The surface this nanobody covers is a helical patch near the C-terminal end of the target sequence, where nonpolar side chains lie among charged and polar ones. The target is a TATA-binding protein interacting (TIP20) domain-containing protein from Mesangiospermae, possibly just one domain of it.

Target sequence: MGEQETSEDVGSHYDLSFLSNLLTDITCSKLLPVVINASKDRVPNIKFNVAKVLQSLIPIVDQSVVEKKIRPCLVELSEDPDVDVRFFASQALESSNQVMMS

Starting nanobody: QLQLVESGGGLVQPGGSLRLSCEASGFTFSSTIDYWYRQAPGKQRELVAFIAVKGIPTYADSVKGRFTISRDNAKNTVYLQMNSLRPEDTAIYYCAKFILYDEGSRWYWGKGTPVTVSS

All structures and effects on binding described here come from computational prediction, not from experiment. Residues are numbered sequentially along each chain, without an antibody numbering scheme. Each variant is built on and compared with the baseline, the best design so far.

Q: What does T58D in the binder's CDR2 do?

A: Predicted affinity decreases sharply. T58 hydrogen bonds to target R86, and although aspartate could in principle pair with arginine, the variant has no reliable placement. The site may prefer a neutral partner.

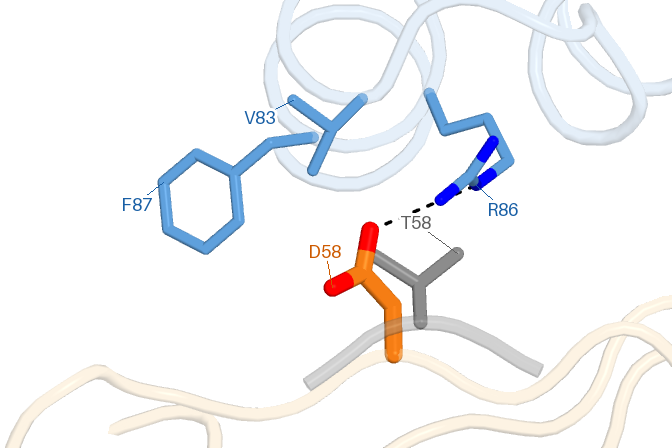
T58D, with the old side chain in gray, the new one in orange and target V83, R86 and F87 in blue. Each close-up shows one of several predicted models, with close polar atoms joined by dashes; the text goes by what most predictions agree on, which may be fewer bonds.

Q: How do I56Y and W107V fare together?

A: The variant ranks far lower. Binder I56 rests against target E79 and R86, while W107 in CDR3 covers target L93, E94 and N97. With one enlarged and the other shrunk, the complex is uncertain, and either mutation could be responsible.

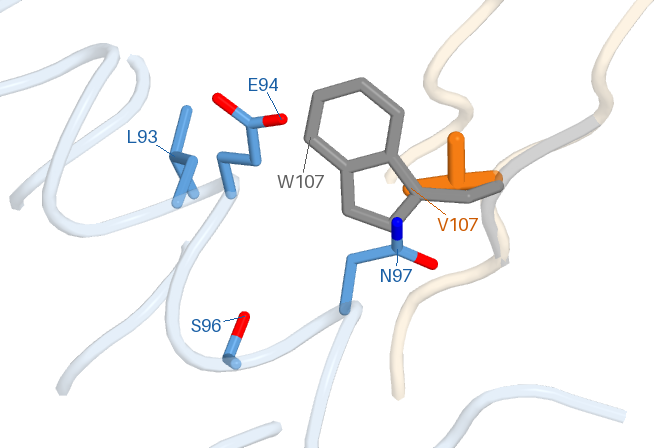
W107V overlaid on the baseline pose, near target L93, E94, S96 and N97.

Q: What follows from S105K, R106N and W107T in CDR3?

A: Predicted affinity is much lower, with no dependable binding geometry. Binder S105 hydrogen bonds to target E67 and R71, whereas R106 has no consistent contact. Lysine may be too long to replace the serine, and threonine offers little of tryptophan's surface.

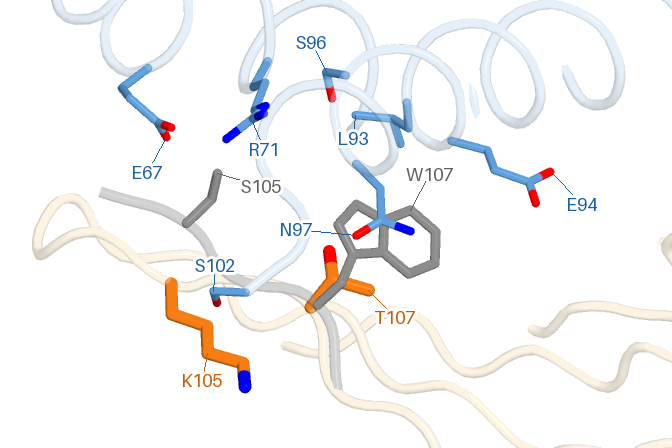
W107T and S105K overlaid on the baseline pose, near target E67, R71, L93, E94 and N97.

Q: Where does a variant with V53F, G104Y and W107S rank?

A: Far lower. In the baseline, V53 bonds through its backbone to target E79, and G104 just grazes target E67. Adding rings there while removing the tryptophan leaves the docking unresolved, and the effects cannot be separated.

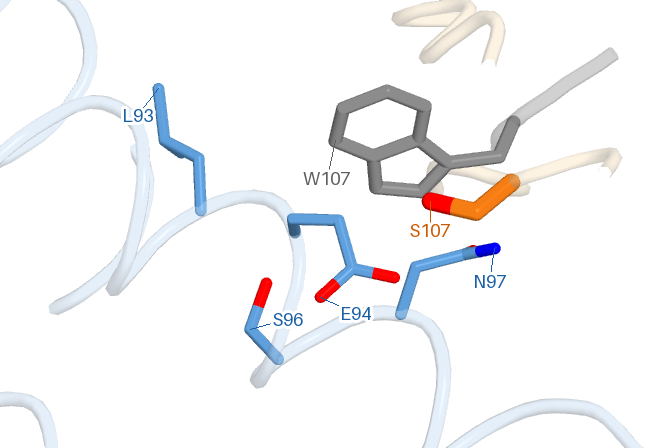
W107S beside target L93, E94, S96 and N97.

Q: What about A52G, I56R and E103D?

A: Predicted affinity is about unchanged, so the baseline stays. Glycine loses most of alanine's contact with target E79. Binder R56 still lies against target E79 and R86 and adds a hydrogen bond to the E79 backbone, but brings its positive charge close to R86. These effects may cancel. Neither acid at binder position 103 engages the target steadily.

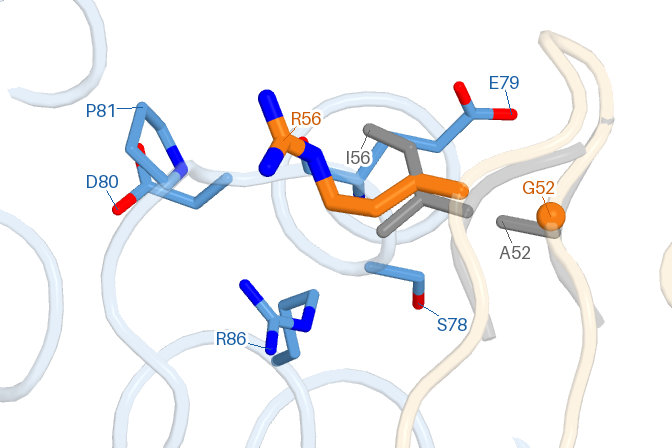
I56R and A52G among target S78, E79, D80, P81 and R86.

Q: What does W107Q do alone?

A: It comes out far behind in the prediction, with no trustworthy pose. This isolates the tryptophan, whose broad ring probably supplies a fit over target L93, E94 and N97 that smaller side chains cannot. That reading also suits the valine, threonine and serine variants.

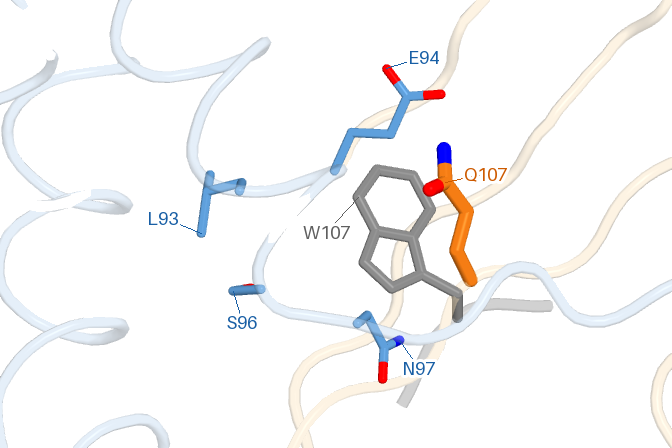
W107Q facing target L93, E94, S96 and N97.

Q: How does the binder respond to I33V with R106H?

A: Its predicted affinity decreases greatly, and its placement becomes uncertain. I33 in CDR1 touches target V75, so shortening it may loosen a nonpolar contact. Binder R106 has no regular partner on the target, but an effect of histidine cannot be excluded.

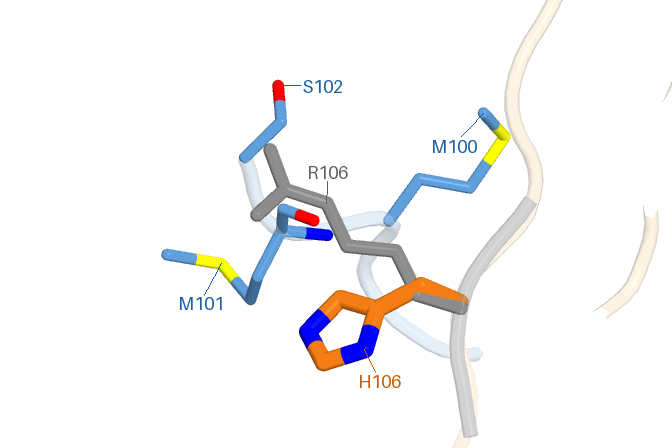
R106H with target M100, M101 and S102.

Q: What is the effect of K54Y, T58Q and W107N?

A: The variant ranks much lower and has no settled pose. Binder K54 lies against target E79 and bonds to it through the backbone, while T58 bonds to target R86. Losing W107 may be enough to explain the result, though the other mutations could contribute.

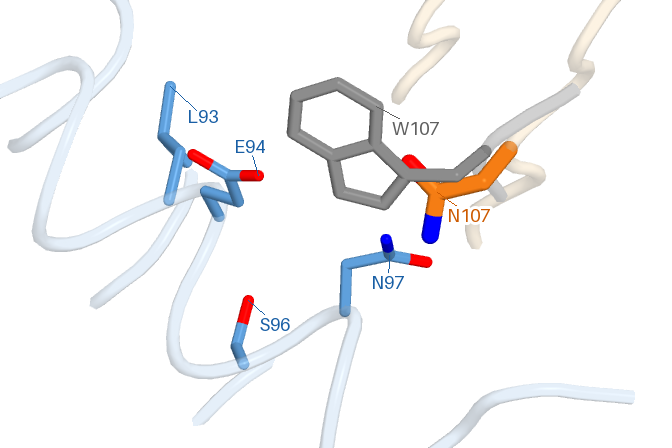
W107N overlaid on the baseline pose, near target L93, E94, S96 and N97.

Q: What happens with I33L and V53R?

A: Predicted affinity increases greatly, and this becomes the baseline. Binder L33 keeps the contact with target V75. R53 retains the backbone bond to target E79, reaches V75, and forms salt bridges with E76 and E79. Elsewhere, binder Y35, L47 and A60 gain contact with target S90, Q91 and F87 respectively, while binder I56 leaves E79. The interface may be seated better overall, but neither mutation can take sole credit.

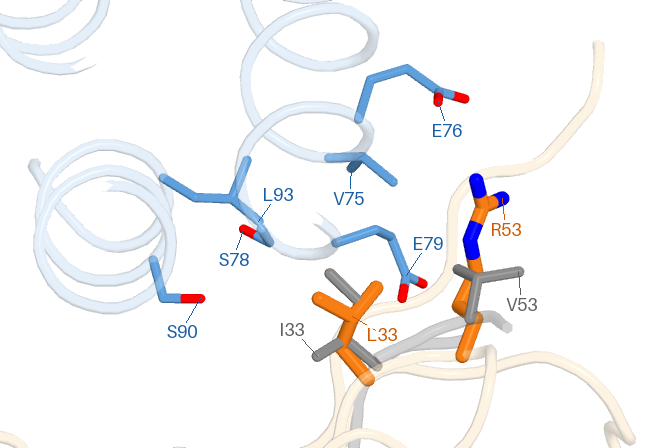
V53R and I33L with target V75, E76, S78, E79, S90 and L93.

Q: How do Y35S, F50M and I56T compare with this baseline?

A: They come out far behind, with no reliable predicted complex. Binder Y35 touches and hydrogen bonds to target S90, F50 sits against target S78, R86 and S90, and I56 meets R86. Smaller replacements probably hollow out this cluster.

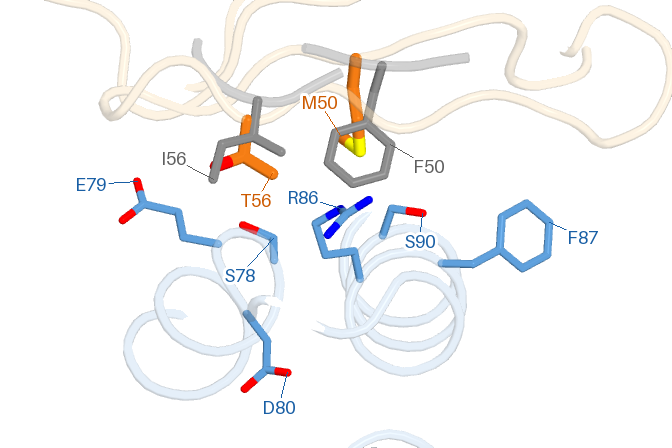
F50M and I56T near target S78, E79, R86, F87 and S90.

Q: What does F98A in CDR3 do?

A: Predicted affinity is far lower, and the pose is uncertain. The phenylalanine spans target R71, V75 and L93, and alanine's methyl group likely leaves that largely nonpolar patch uncovered.

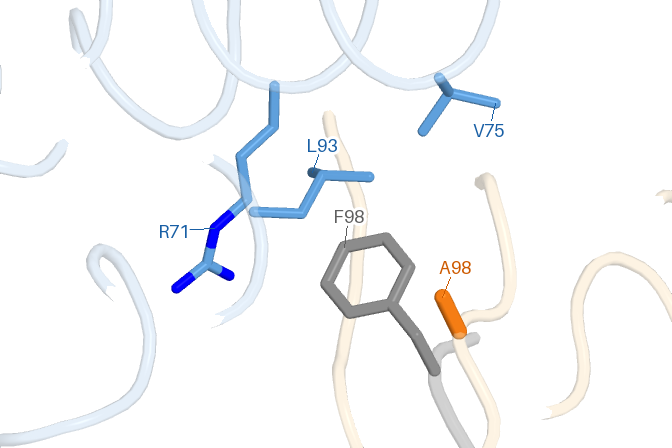
F98A beside target R71, V75 and L93.

Q: How does F50N fare by itself?

A: It ranks far lower and cannot be placed with confidence. A small polar amide seems a poor substitute for a ring lying against target S78, R86 and S90. Even polar residues offer carbon surfaces for packing.

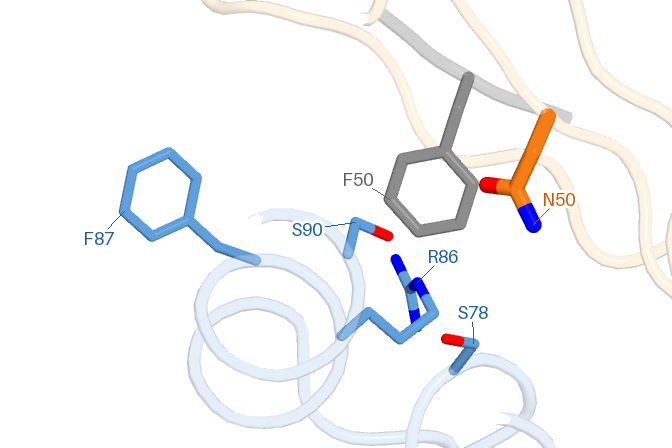
F50N facing target S78, R86, F87 and S90.

Q: What results from pairing Y35A with A52V?

A: Predicted affinity decreases steeply, and no clear pose emerges. Alanine lacks the ring and hydroxyl that Y35 presents to target S90. Binder A52 only brushes target S78 and E79, yet branched valine might crowd that spot. Either mutation could be the cause.

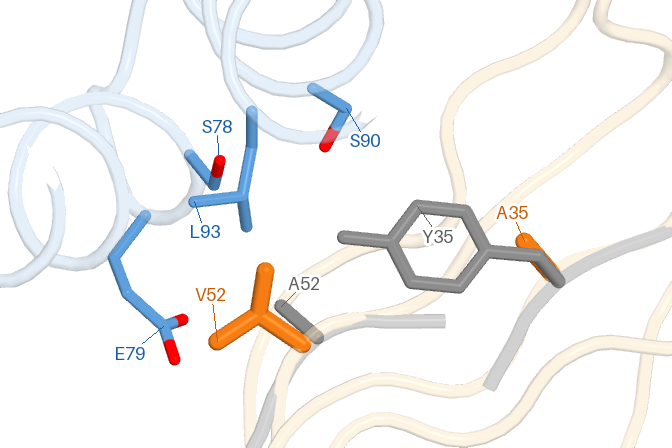
A52V and Y35A overlaid on the baseline pose, near target S78, E79, S90 and L93.

Q: Where does R53L rank?

A: About level with the baseline, which keeps R53. Leucine preserves the backbone bond to target E79 but gives up the salt bridges and the V75 contact. Binder L33, Y35 and L100 lose packing against target V75, S90 and P72 respectively, while binder S105 gains a backbone bond to target R71. The salt bridges therefore appear dispensable.

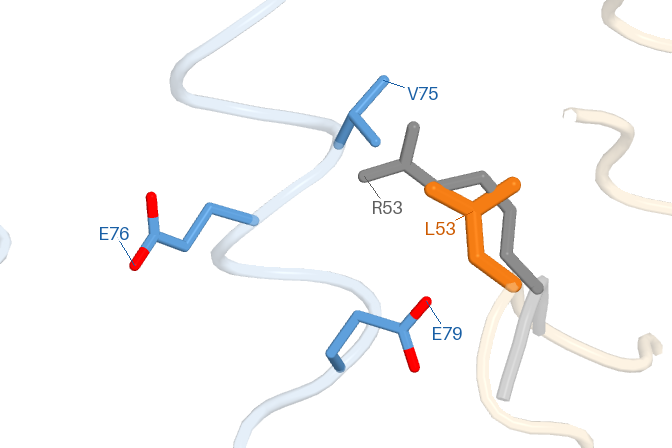
R53L with target V75, E76 and E79.

Q: What comes of combining F50T, I56H and P57D in CDR2?

A: The variant ranks far lower, and its position on the target is in doubt. In the baseline, binder F50 covers target S78, R86 and S90, I56 leans on R86, and P57 only just reaches it. Losing the ring is a plausible cause, as with asparagine at position 50, but the other mutations may also contribute.

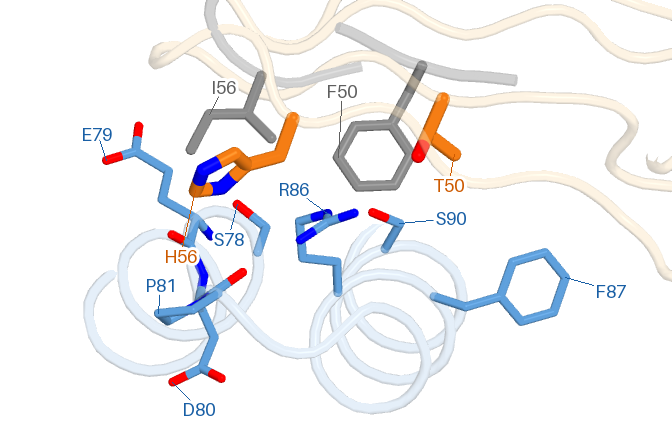
I56H and F50T near target S78, E79, R86, F87 and S90.

Q: What does S31K in CDR1 do?

A: Predicted affinity is higher, and K31 is carried forward. Neither serine nor lysine makes a lasting contact with the target, so the contacts do not explain the gain.

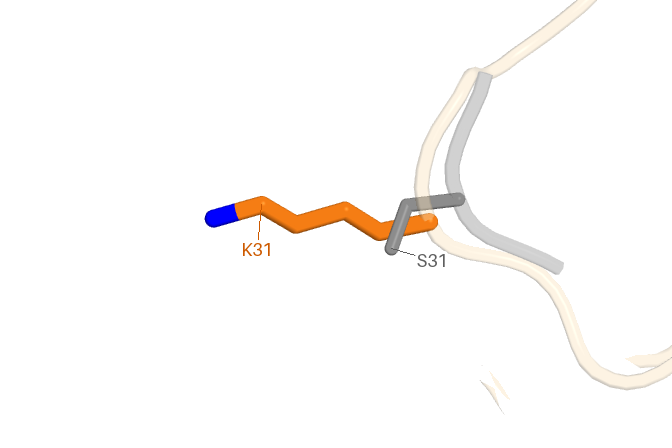
S31K, with no target residue near enough to be drawn.

Q: How do R53I, P57L and I99V fare together?

A: The variant comes out ahead in the prediction and becomes the baseline. Binder I53 keeps only the backbone bond to target E79. Where P57 merely skims target R86, L57 forms a backbone hydrogen bond to it, perhaps because removing proline lets the chain adjust. Binder position 99 has no steady contact either way, and binder S105 gains a backbone bond to target R71. The improvement belongs to the mutations as a set.

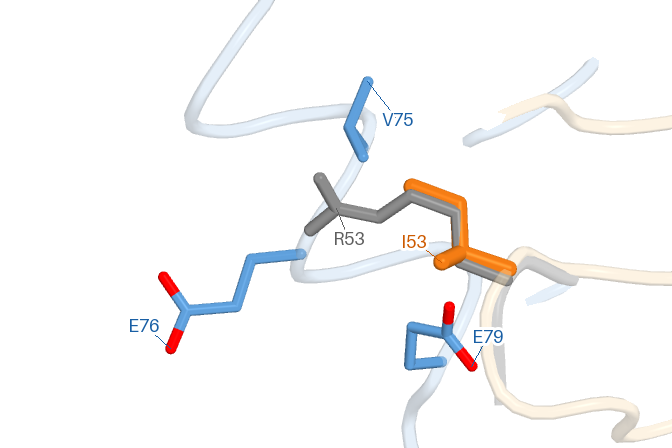
R53I facing target V75, E76 and E79.

Q: What is the effect of I53L?

A: Predicted affinity holds roughly steady, and I53 stays. Leucine keeps the backbone bond to target E79 and picks up contact with V75, but binder L100 loses its own contact with V75, which may make for an even trade.

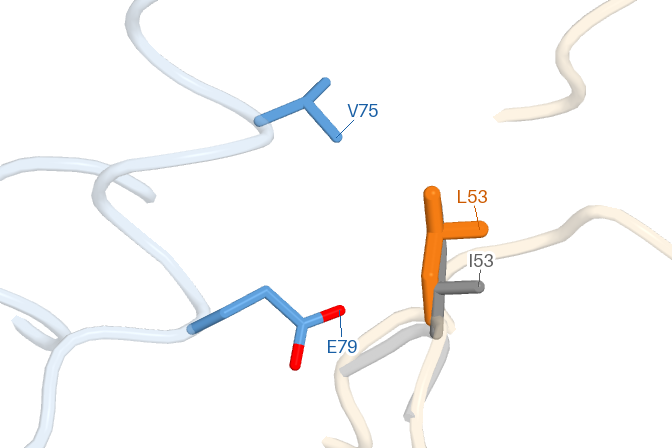
I53L beside target V75 and E79.

The best design overall carries S31K, I33L, V53I, P57L and I99V. It ranks far higher than the start, and its interface is predicted with confidence.

Final nanobody: QLQLVESGGGLVQPGGSLRLSCEASGFTFSKTLDYWYRQAPGKQRELVAFIAIKGILTYADSVKGRFTISRDNAKNTVYLQMNSLRPEDTAIYYCAKFVLYDEGSRWYWGKGTPVTVSS

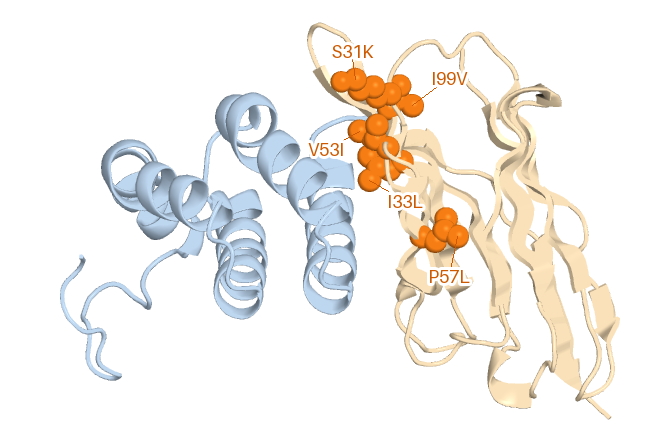
The whole final complex, with the target in pale blue, the binder in pale orange and side chains that differ from the start as orange spheres.

The predictions favor a binder that lays large aromatic side chains across these helices. Single mutations make the clearest case for binder F50 against target S78, R86 and S90, binder F98 against target R71, V75 and L93, and binder W107 against target L93, E94 and N97. They also favor threonine over aspartate at binder position 58, beside target R86. Evidence from combined mutations is less direct, but supports binder L33 at target V75, binder Y35 at target S90, and the small, polar binder S105 at target E67 and R71.

In CDR2, the favored design directs backbone hydrogen bonds at target E79 and R86. Binder position 53 keeps its bond with arginine, leucine or isoleucine and does not appear to need a charge. Binder K31 is favored for reasons the contacts leave open, and L57 and V99 as part of a set. The changes to avoid are shrinking the aromatic residues, replacing them with small polar ones, and assuming that an opposite charge next to a target residue will raise predicted affinity.